The binder, a nanobody, covers a mostly greasy patch on a FinO-like fertility inhibition protein from Chamaesiphon, where two strands and the loop between them lie beside a helix. Alanine, proline, valine and leucine supply the nonpolar ground, and lysines and an arginine give it a positive rim. Every structure and every outcome described here is computed by a prediction model; none is measured, and whether any of these designs really binds is unknown.

Target sequence: MIEAASQAKLFKKEITLKFDGSMPEAEPLPDKKVRVKLTDESGTVFSAILNAKSLRKAAATAAQLEHWIGAISGQLQKGADGWEIAIAGIQVFEQKIKPAKDEIQEAVEA

Starting binder sequence: QVQLVESGGGLVQAGGSLRLSCAASGSTDDFVFMGWYRQAPGKQRELVAAIFFFGSIVYADSVKGRFTLSRDNAKNTVYLQMNSLKPEDTAVYYCNVEADDDYWGQGTQVTVSS

Predicted structure:
Amino acid sequence: MIEAASQAKLFKKEITLKFDGSMPEAEPLPDKKVRVKLTDESGTVFSAILNAKSLRKAAATAAQLEHWIGAISGQLQKGADGWEIAIAGIQVFEQKIKPAKDEIQEAVEA
Amino acid sequence: QVQLVESGGGLVQAGGSLRLSCAASGSTDDFVFMGWYRQAPGKQRELVAAIFFFGSIVYADSVKGRFTLSRDNAKNTVYLQMNSLKPEDTAVYYCNVEADDDYWGQGTQVTVSS
Repeated sequence: MIEAASQAKLFKKEITLKFDGSMPEAEPLPDKKVRVKLTDESGTVFSAILNAKSLRKAAATAAQLEHWIGAISGQLQKGADGWEIAIAGIQVFEQKIKPAKDEIQEAVEA
Repeated sequence: QVQLVESGGGLVQAGGSLRLSCAASGSTDDFVFMGWYRQAPGKQRELVAAIFFFGSIVYADSVKGRFTLSRDNAKNTVYLQMNSLKPEDTAVYYCNVEADDDYWGQGTQVTVSS
């Protein structure tokens, strides 16, 4: 019995992790790659392997924006040390936030 | 446009040391990583050591503890200090800077004799 376990339909797992505030810390890897780690609200750690160039570009985009959201997307798989996002990409989007100043200035005498 | 000028290669006996230098002309402010690759006859080019834009350095397992990469930002130069050299380190060593484009030096021969 070499392959008795494949009884159910296989599916492809994709995940997007969103974050803000700061870029995740990076560990250098061979082959022009970096590893980043993100932790969800329950304390679960996810590791993603990105092209170093993609992280550089995302960091540069975030530096140009006052408020931003980052997204790391890829295939979720079980790695040796926990959850891993394979074939991962990273993007940074502008986050539009209403300034508190506008509410204060609108309350100033009419 | 970046040009890379390599120096420091040569012939050395096993157990000896060499220091490779790579001076970059032009701006490398937008680099993704910079460092050294090597290629021995009949083998594929392999990473030796590189510094990434966030300041951390990766080394090939075969050189950890023997080679040290450093960068002089004022001179726009990256160095590879190679200690405890082995015949297996014999190769052409190439300086590499990746930014939007990928830049390579012409290579410098390192030969380690028994």

Residues are numbered sequentially along each chain, not by an antibody scheme. On the target, Ala26 to Pro28 and Lys33 to Val34 lie in strands, Lys32 in a loop, and Ala52 to Ala59 in a helix. In the starting model, the binder's second loop (CDR2) brings Phe52 and Phe54 to the strands and Phe53 to the helix, at Leu55 and Arg56. The first loop (CDR1) sets Val32 on the helix, while the backbones of Asp29 and Phe31 hydrogen-bond to Arg56. In the third loop (CDR3), Glu98 forms salt bridges with Lys32 and Lys53.

Each variant is compared with the parent, the best design so far, and replaces it only if predicted to be better.

### Variant 1: Glu98Gln

For the Glu98Gln variant, predicted affinity for the target rises relative to the parent, and the change is carried forward. In CDR3, Glu98 pairs its charge with the target's Lys32 and Lys53; neutral Gln98 keeps only packing against Lys32. The pose shifts, however: the binder's Phe33 reaches Pro28 and Val34, and Leu47 reaches Pro28, while Val32 keeps Ala52 but leaves Lys53 and Arg56. The added nonpolar contact may repay the lost salt bridges.

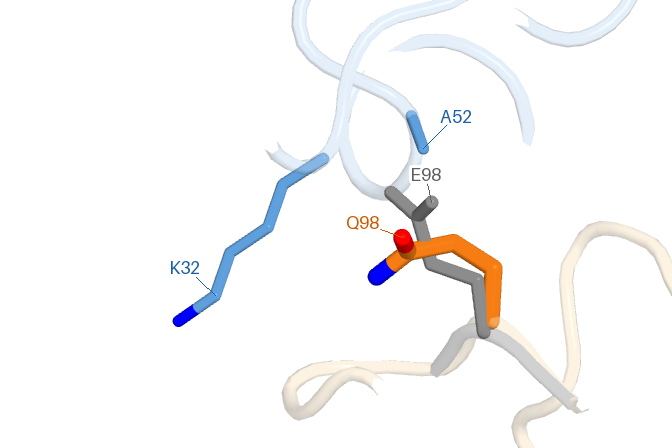
Close-up of Glu98Gln, with the old side chain gray, the new one orange, and the target's Lys32 and Ala52 blue. Each close-up shows one of several predicted models, with close polar atoms joined by dashes; a bond that most other predictions lack is treated as absent in the text.

### Variant 2: Val32Ile

Val32Ile seems to diminish affinity greatly, by the model's estimate, so the parent stays. Val32, in CDR1, rests on the target's Ala52. With isoleucine the model finds no placement it can trust. The side chain is only slightly larger and just as nonpolar, and the contacts do not explain so large a predicted loss.

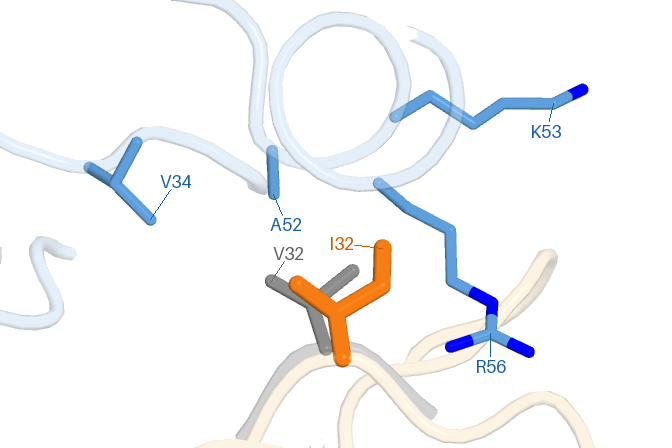
Close-up of Val32Ile beside the target's Val34, Ala52, Lys53 and Arg56.

### Variant 3: Ser56Gly

Ser56Gly is predicted to be a loss for binding, a plain one, and is not kept. The binder's Ser56, in CDR2, has no lasting contact with the target in the parent, and Gly56 has none either. Val32 even gains packing on the target's Arg56. Since the contacts do not account for the loss, one possibility is that glycine, having no side chain, leaves the loop too flexible.

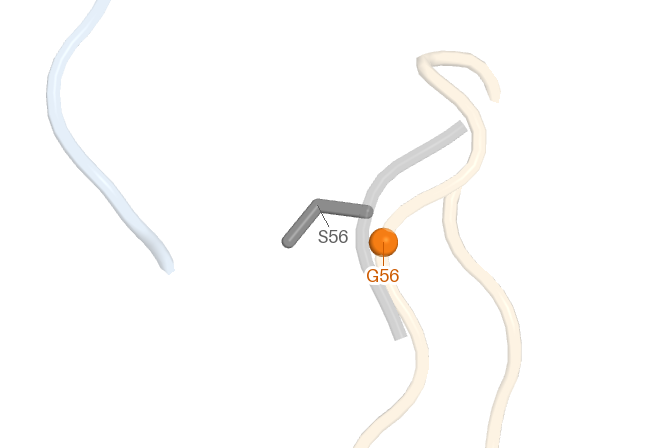
Close-up of Ser56Gly, with no target residue near enough to be drawn.

### Variant 4: Val32Ile and Phe52Ala

Following Val32Ile and Phe52Ala, the target is expected to be bound worse than by the parent, which remains in place. Phe52, in CDR2, packs across Ala26, Glu27, Pro28 and Val34; Ala52 of the binder holds none of them. Ile32 touches the target's Ala52 and Arg56, and Phe33 picks up Ala26 and Glu27. Phe54 gains Leu55 as Phe53 loses it, and Gln98 lets go of Lys32. The missing aromatic bulk probably matters, though the pair does not separate the two effects.

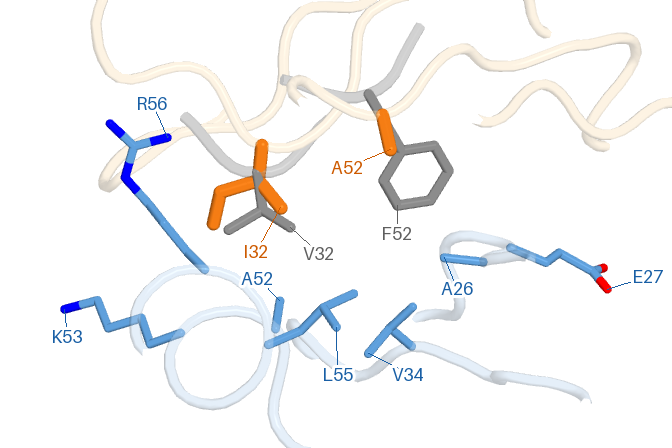
Close-up of Val32Ile and Phe52Ala near the target's Ala26, Glu27, Val34, Ala52, Lys53, Leu55 and Arg56.

### Variant 5: Asp30Glu and Ala50Phe

It is the Asp30Glu and Ala50Phe variant whose binding is assessed here, and that binding is predicted to be far weaker than the parent's. The parent is retained. Asp30, in CDR1, makes only glancing contact with the target's Arg56, and glutamate preserves its charge. Ala50, at the base of CDR2, sits against Pro28. No reliable pose emerges for the pair; phenylalanine may be too large for the place of alanine, but the double change cannot prove it.

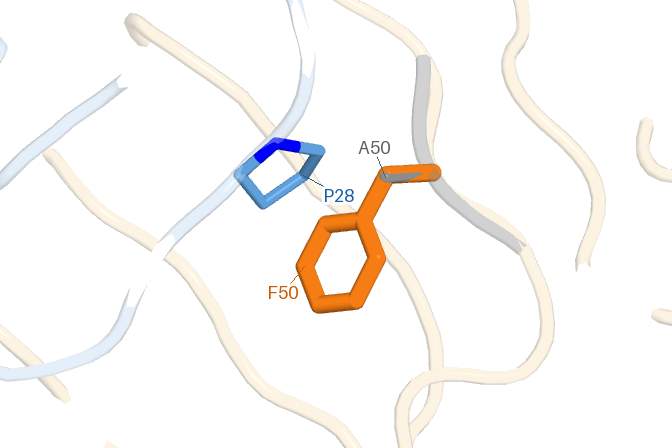
Close-up of Ala50Phe, laid onto the earlier pose, with the target's Pro28.

### Variant 6: Phe52Tyr and Phe53Asp

In the model, Phe52Tyr and Phe53Asp together render the binder much less sticky toward the target, and neither is adopted. Phe52 covers Ala26, Glu27, Pro28 and Val34, while its CDR2 neighbour Phe53 packs on Leu55, Arg56 and Ala59. The variant has no well-defined pose. Aspartate could in principle suit Arg56, but it is a poor match for nonpolar Leu55 and Ala59, which may weigh more. The share owed to tyrosine is unresolved.

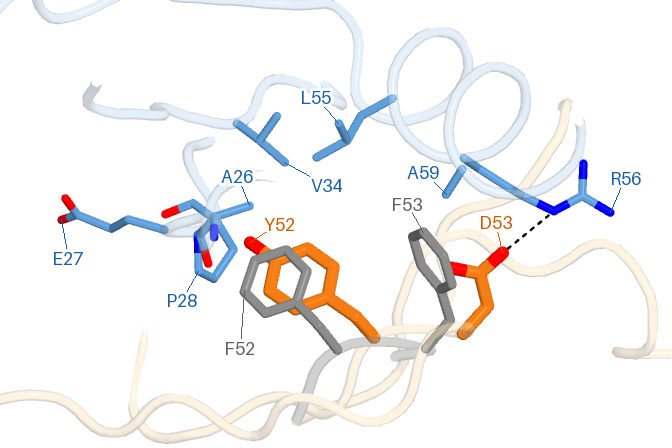
Close-up of Phe52Tyr and Phe53Asp around the target's Ala26, Glu27, Pro28, Val34, Leu55, Arg56 and Ala59.

### Variant 7: Ala99Leu

For the Ala99Leu variant, predicted affinity for the target stays about level with the parent's, and the parent is kept. Ala99, in CDR3, has no steady target contact in the parent, and the larger Leu99 finds none. Its neighbour Gln98 gains packing on the target's Ala52. The side chain at 99 probably points to little that the target can use.

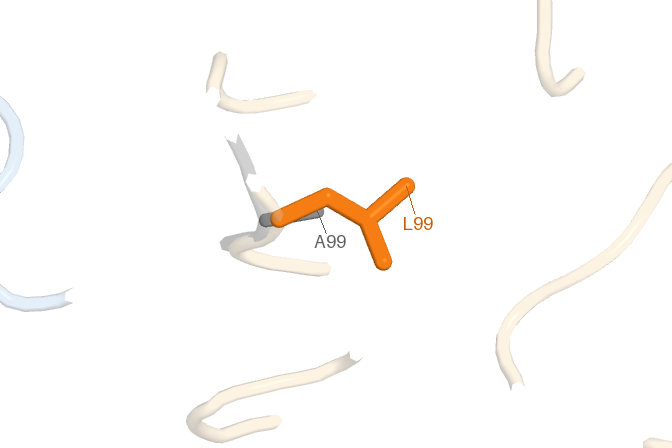
Close-up of Ala99Leu, with no target residue near enough to be drawn.

### Variant 8: Val32Leu and Phe52Ser

Val32Leu and Phe52Ser together seem to diminish affinity severely, according to the prediction, and the parent stands. Leu32 packs on the target's Ala52 and also Arg56, but Ser52 abandons the strand residues that Phe52 covers. New hydrogen bonds appear, from the Asp30 backbone to Arg56 and from the Ser56 side chain to the backbone of Ala26. Phe54 gains Leu55, Phe53 loses it, and Gln98 loses Lys32. A small polar serine likely cannot replace a broad aromatic ring on this nonpolar ground.

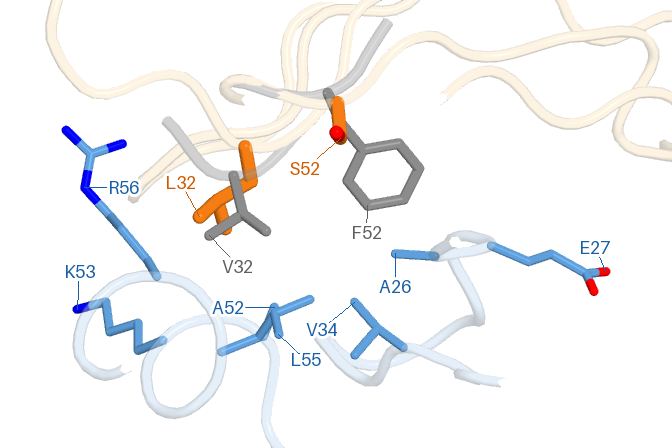
Close-up of Val32Leu and Phe52Ser near the target's Ala26, Glu27, Val34, Ala52, Lys53, Leu55 and Arg56.

### Variant 9: Asp30Ser and Val32Ala

Asp30Ser and Val32Ala are, as a pair, predicted to be a heavy loss for binding, and the parent is unchanged. Both lie in CDR1: Asp30 skirts the target's Arg56, and Val32 packs on Ala52. The model cannot place the variant with confidence. Serine gives up a negative charge near an arginine and alanine gives up nonpolar bulk; either could contribute.

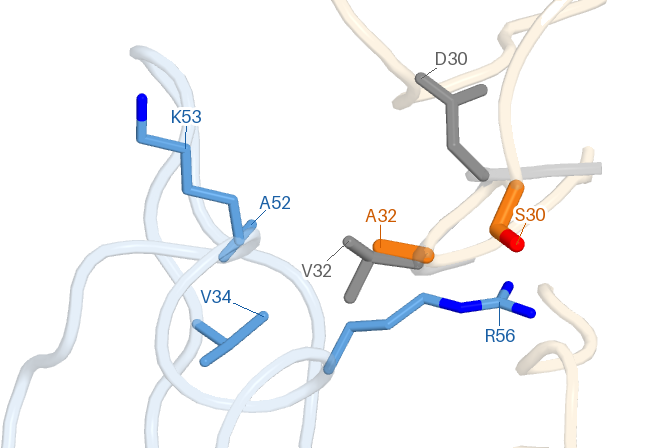
Close-up of Asp30Ser and Val32Ala, laid onto the earlier pose, with the target's Val34, Ala52, Lys53 and Arg56.

### Variant 10: Val32Gln and Phe52Ile

Following Val32Gln and Phe52Ile, the target is expected to be bound far worse than by the parent, which is retained. Glutamine puts a polar side chain where Val32 meets the target's Ala52. Isoleucine keeps position 52 nonpolar but lacks the flat ring that spans Ala26, Glu27, Pro28 and Val34. The predicted pose is untrustworthy, and both substitutions may share the blame.

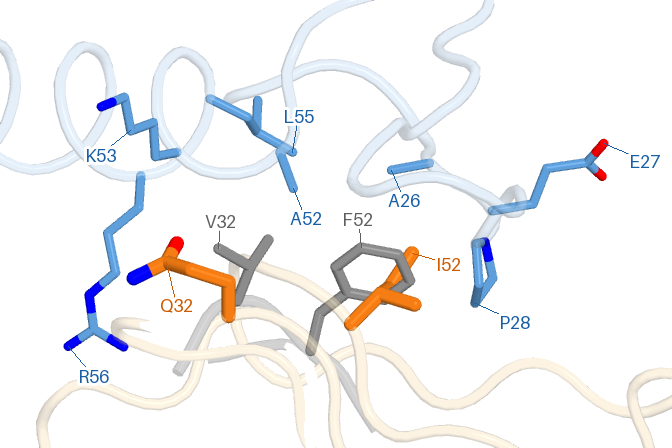
Close-up of Val32Gln and Phe52Ile, laid onto the earlier pose, with the target's Ala26, Glu27, Pro28, Ala52, Lys53, Leu55 and Arg56.

### Variant 11: Phe53Arg

It is the Phe53Arg variant whose binding is assessed here, and that binding is predicted to be far weaker than the parent's. The change is dropped. Phe53 packs on the target's Leu55, Arg56 and Ala59; with arginine, no convincing pose remains. A positive charge placed near the target's own Arg56 probably meets repulsion.

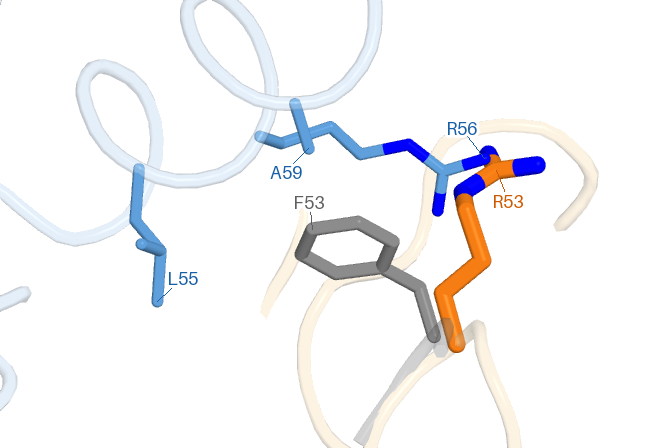
Close-up of Phe53Arg, laid onto the earlier pose, with the target's Leu55, Arg56 and Ala59.

### Variant 12: Val32Ile and Gln98Leu

By prediction, Val32Ile and Gln98Leu render the binder about as sticky toward the target as before, and the parent stays. Ile32 packs on Ala52, Lys53 and Arg56, more than Val32 does, and Leu98 keeps the packing on Lys32. Phe54 gains Leu55 while Phe53 loses it. Since Val32Ile alone is predicted to be far worse, leucine at 98 may offset that loss, though the contacts do not show how.

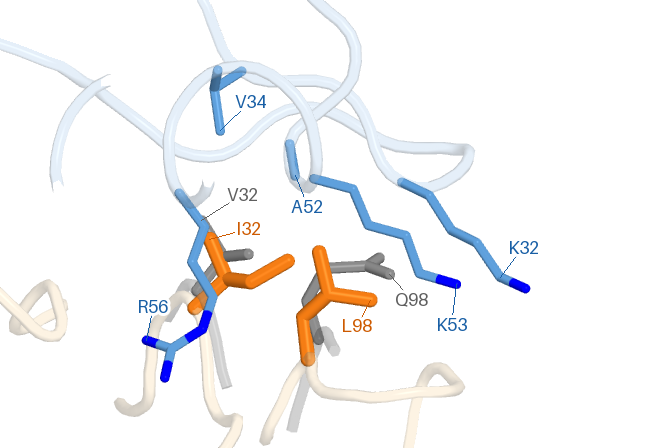
Close-up of Val32Ile and Gln98Leu near the target's Lys32, Val34, Ala52, Lys53 and Arg56.

### Variant 13: Asp100Gln

For the Asp100Gln variant, predicted affinity for the target falls far below the parent's, and the change is not adopted. Asp100, in CDR3, hydrogen-bonds to Lys32 through its backbone and packs on Lys53. Glutamine yields no settled pose. It is similarly polar but uncharged, so losing a negative charge beside two lysines may be part of the cause.

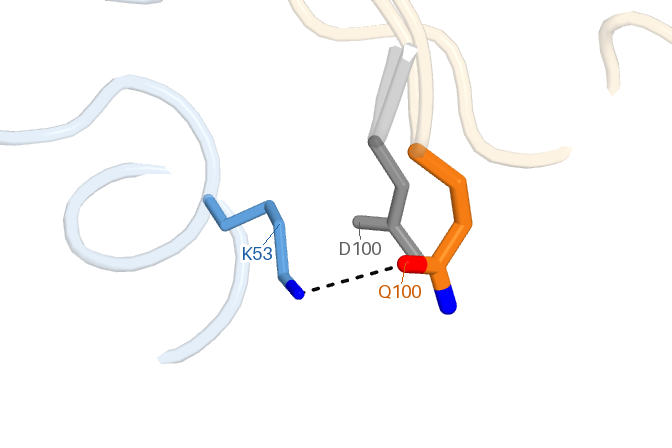
Close-up of Asp100Gln with the target's Lys53.

### Variant 14: Phe31Gln and Asp100Glu

Phe31Gln and Asp100Glu together seem to diminish affinity strongly in the model, leaving the parent in place. Phe31, in CDR1, meets the target's Arg56 through a backbone hydrogen bond, and Asp100 meets Lys32 and Lys53 as before. The variant's pose is not dependable. Glutamate keeps the charge but is longer, while glutamine removes an aromatic ring; which matters more cannot be told.

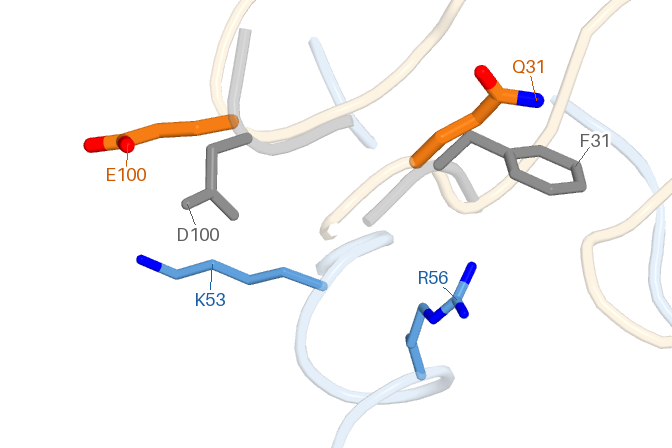
Close-up of Phe31Gln and Asp100Glu, laid onto the earlier pose, with the target's Lys53 and Arg56.

### Variant 15: Phe52Leu

Phe52Leu is predicted to be a large loss for binding, and the parent holds. This change stands alone at the CDR2 position that covers Ala26, Glu27, Pro28 and Val34. Leucine is nonpolar too, yet the model has no firm pose for it. Greasiness alone is apparently not enough here; the breadth of an aromatic ring probably counts.

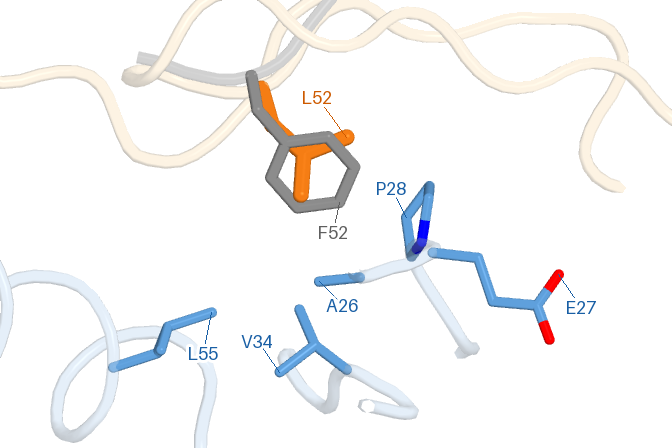
Close-up of Phe52Leu with the target's Ala26, Glu27, Pro28, Val34 and Leu55.

### Variant 16: Phe31His and Ala50Val

Following Phe31His and Ala50Val, the target is expected to be bound far worse than by the parent, which carries on. Phe31 offers its backbone to the target's Arg56, and Ala50 packs on Pro28. Confidence in the pose is lost. Valine's extra bulk at 50 may be unwelcome, but histidine changes at the same time, so the cause stays open.

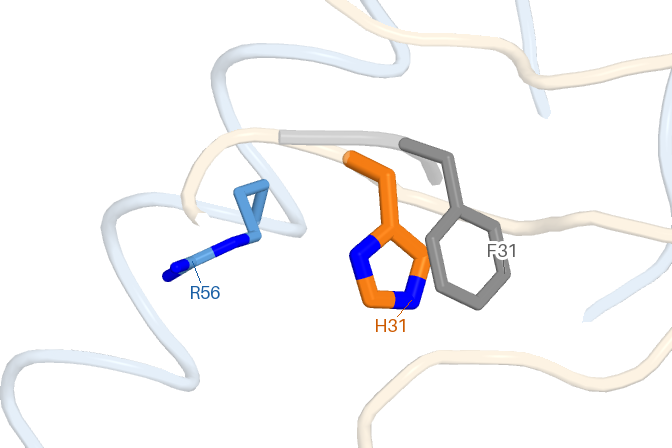
Close-up of Phe31His with the target's Arg56.

### Variant 17: Phe52Asn

It is the Phe52Asn variant whose binding is assessed here, and that binding is predicted to be far weaker than the parent's. The parent remains. Phe52 packs on Ala26, Glu27, Pro28 and Val34, and asparagine leaves the model without a credible pose. A small polar side chain likely makes a poor cover for this largely nonpolar strand surface.

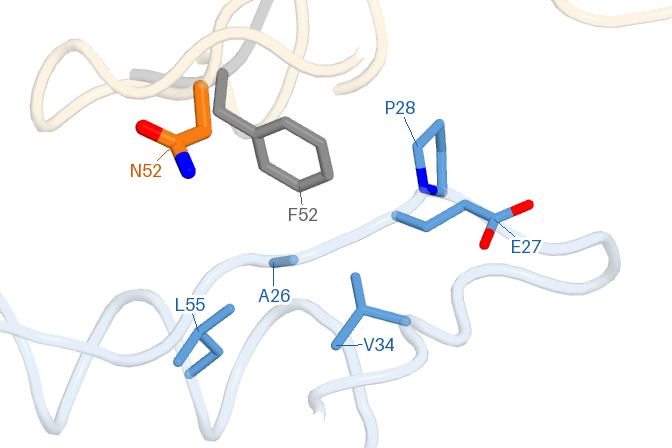
Close-up of Phe52Asn with the target's Ala26, Glu27, Pro28, Val34 and Leu55.

### Variant 18: Phe54Asn and Gln98Met

In the model, Phe54Asn and Gln98Met together render the binder stickier toward the target, and both are carried forward. Phe54, in CDR2, only grazes Pro24, Ala26 and Leu55 in the parent, and Asn54 has no lasting contact, so little is given up. Met98 keeps Lys32 and adds the target's Ala52. Its long nonpolar side chain may account for the gain, though the two changes are not tested apart.

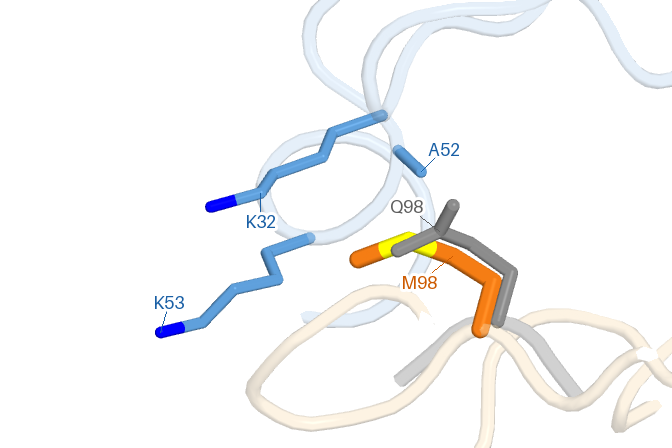
Close-up of Gln98Met with the target's Lys32, Ala52 and Lys53.

### Variant 19: Phe53Tyr and Met98Trp

For the Phe53Tyr and Met98Trp variant, predicted affinity for the target falls far below the parent's, and neither change is kept. Phe53 packs on Leu55, Arg56 and Ala59, and Met98 on Lys32 and Ala52. The pose becomes uncertain. Tryptophan may be too bulky where methionine fits, but tyrosine's added hydroxyl could also contribute.

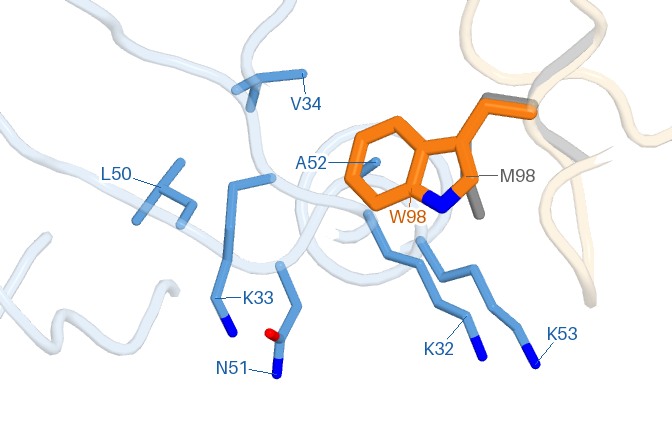
Close-up of Met98Trp, laid onto the earlier pose, with target residues including Lys32, Val34, Ala52 and Lys53.

### The best design

The best design is the variant with Phe54Asn and Gln98Met, built on Glu98Gln. It differs from the start at two positions, with Asn54 and Met98, and is predicted to bind far better, with a confident interface. Asp101 forms a salt bridge with the target's Lys32.

Final binder sequence: QVQLVESGGGLVQAGGSLRLSCAASGSTDDFVFMGWYRQAPGKQRELVAAIFFNGSIVYADSVKGRFTLSRDNAKNTVYLQMNSLKPEDTAVYYCNVMADDDYWGQGTQVTVSS

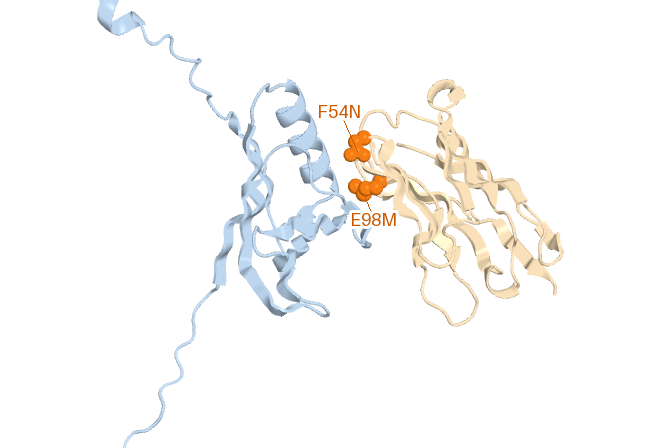
The whole final complex, with the target pale blue, the binder pale orange, and the side chains that differ from the start as orange spheres.

### What this target wants from a binder

The predictions favor an aromatic core in CDR2. Phe52 covers the strands at Ala26, Glu27, Pro28 and Val34, and no replacement tried there holds up: leucine and asparagine fail alone, the others in pairs. Phe53 serves the helix at Leu55, Arg56 and Ala59; arginine there is unfavorable by itself, while aspartate and tyrosine are judged only in company.

At 98, facing Lys32 and Ala52, an uncharged side chain is favored over glutamate. Methionine looks best, leucine is tolerated alongside Ile32, and tryptophan is doubtful. Asp100 is best kept, as is valine at 32, where isoleucine's effect depends on its partners. Ala50, against Pro28, probably needs to stay small. Phe31 contributes a backbone hydrogen bond to Arg56, and its side chain is tested only in losing pairs.

Positions with little contact differ: 99 accepts leucine, 54 accepts asparagine at least beside Met98, but Ser56 should not become glycine. Above all, the predictions advise against trading the nonpolar cover for polar groups, or adding positive charge near Arg56.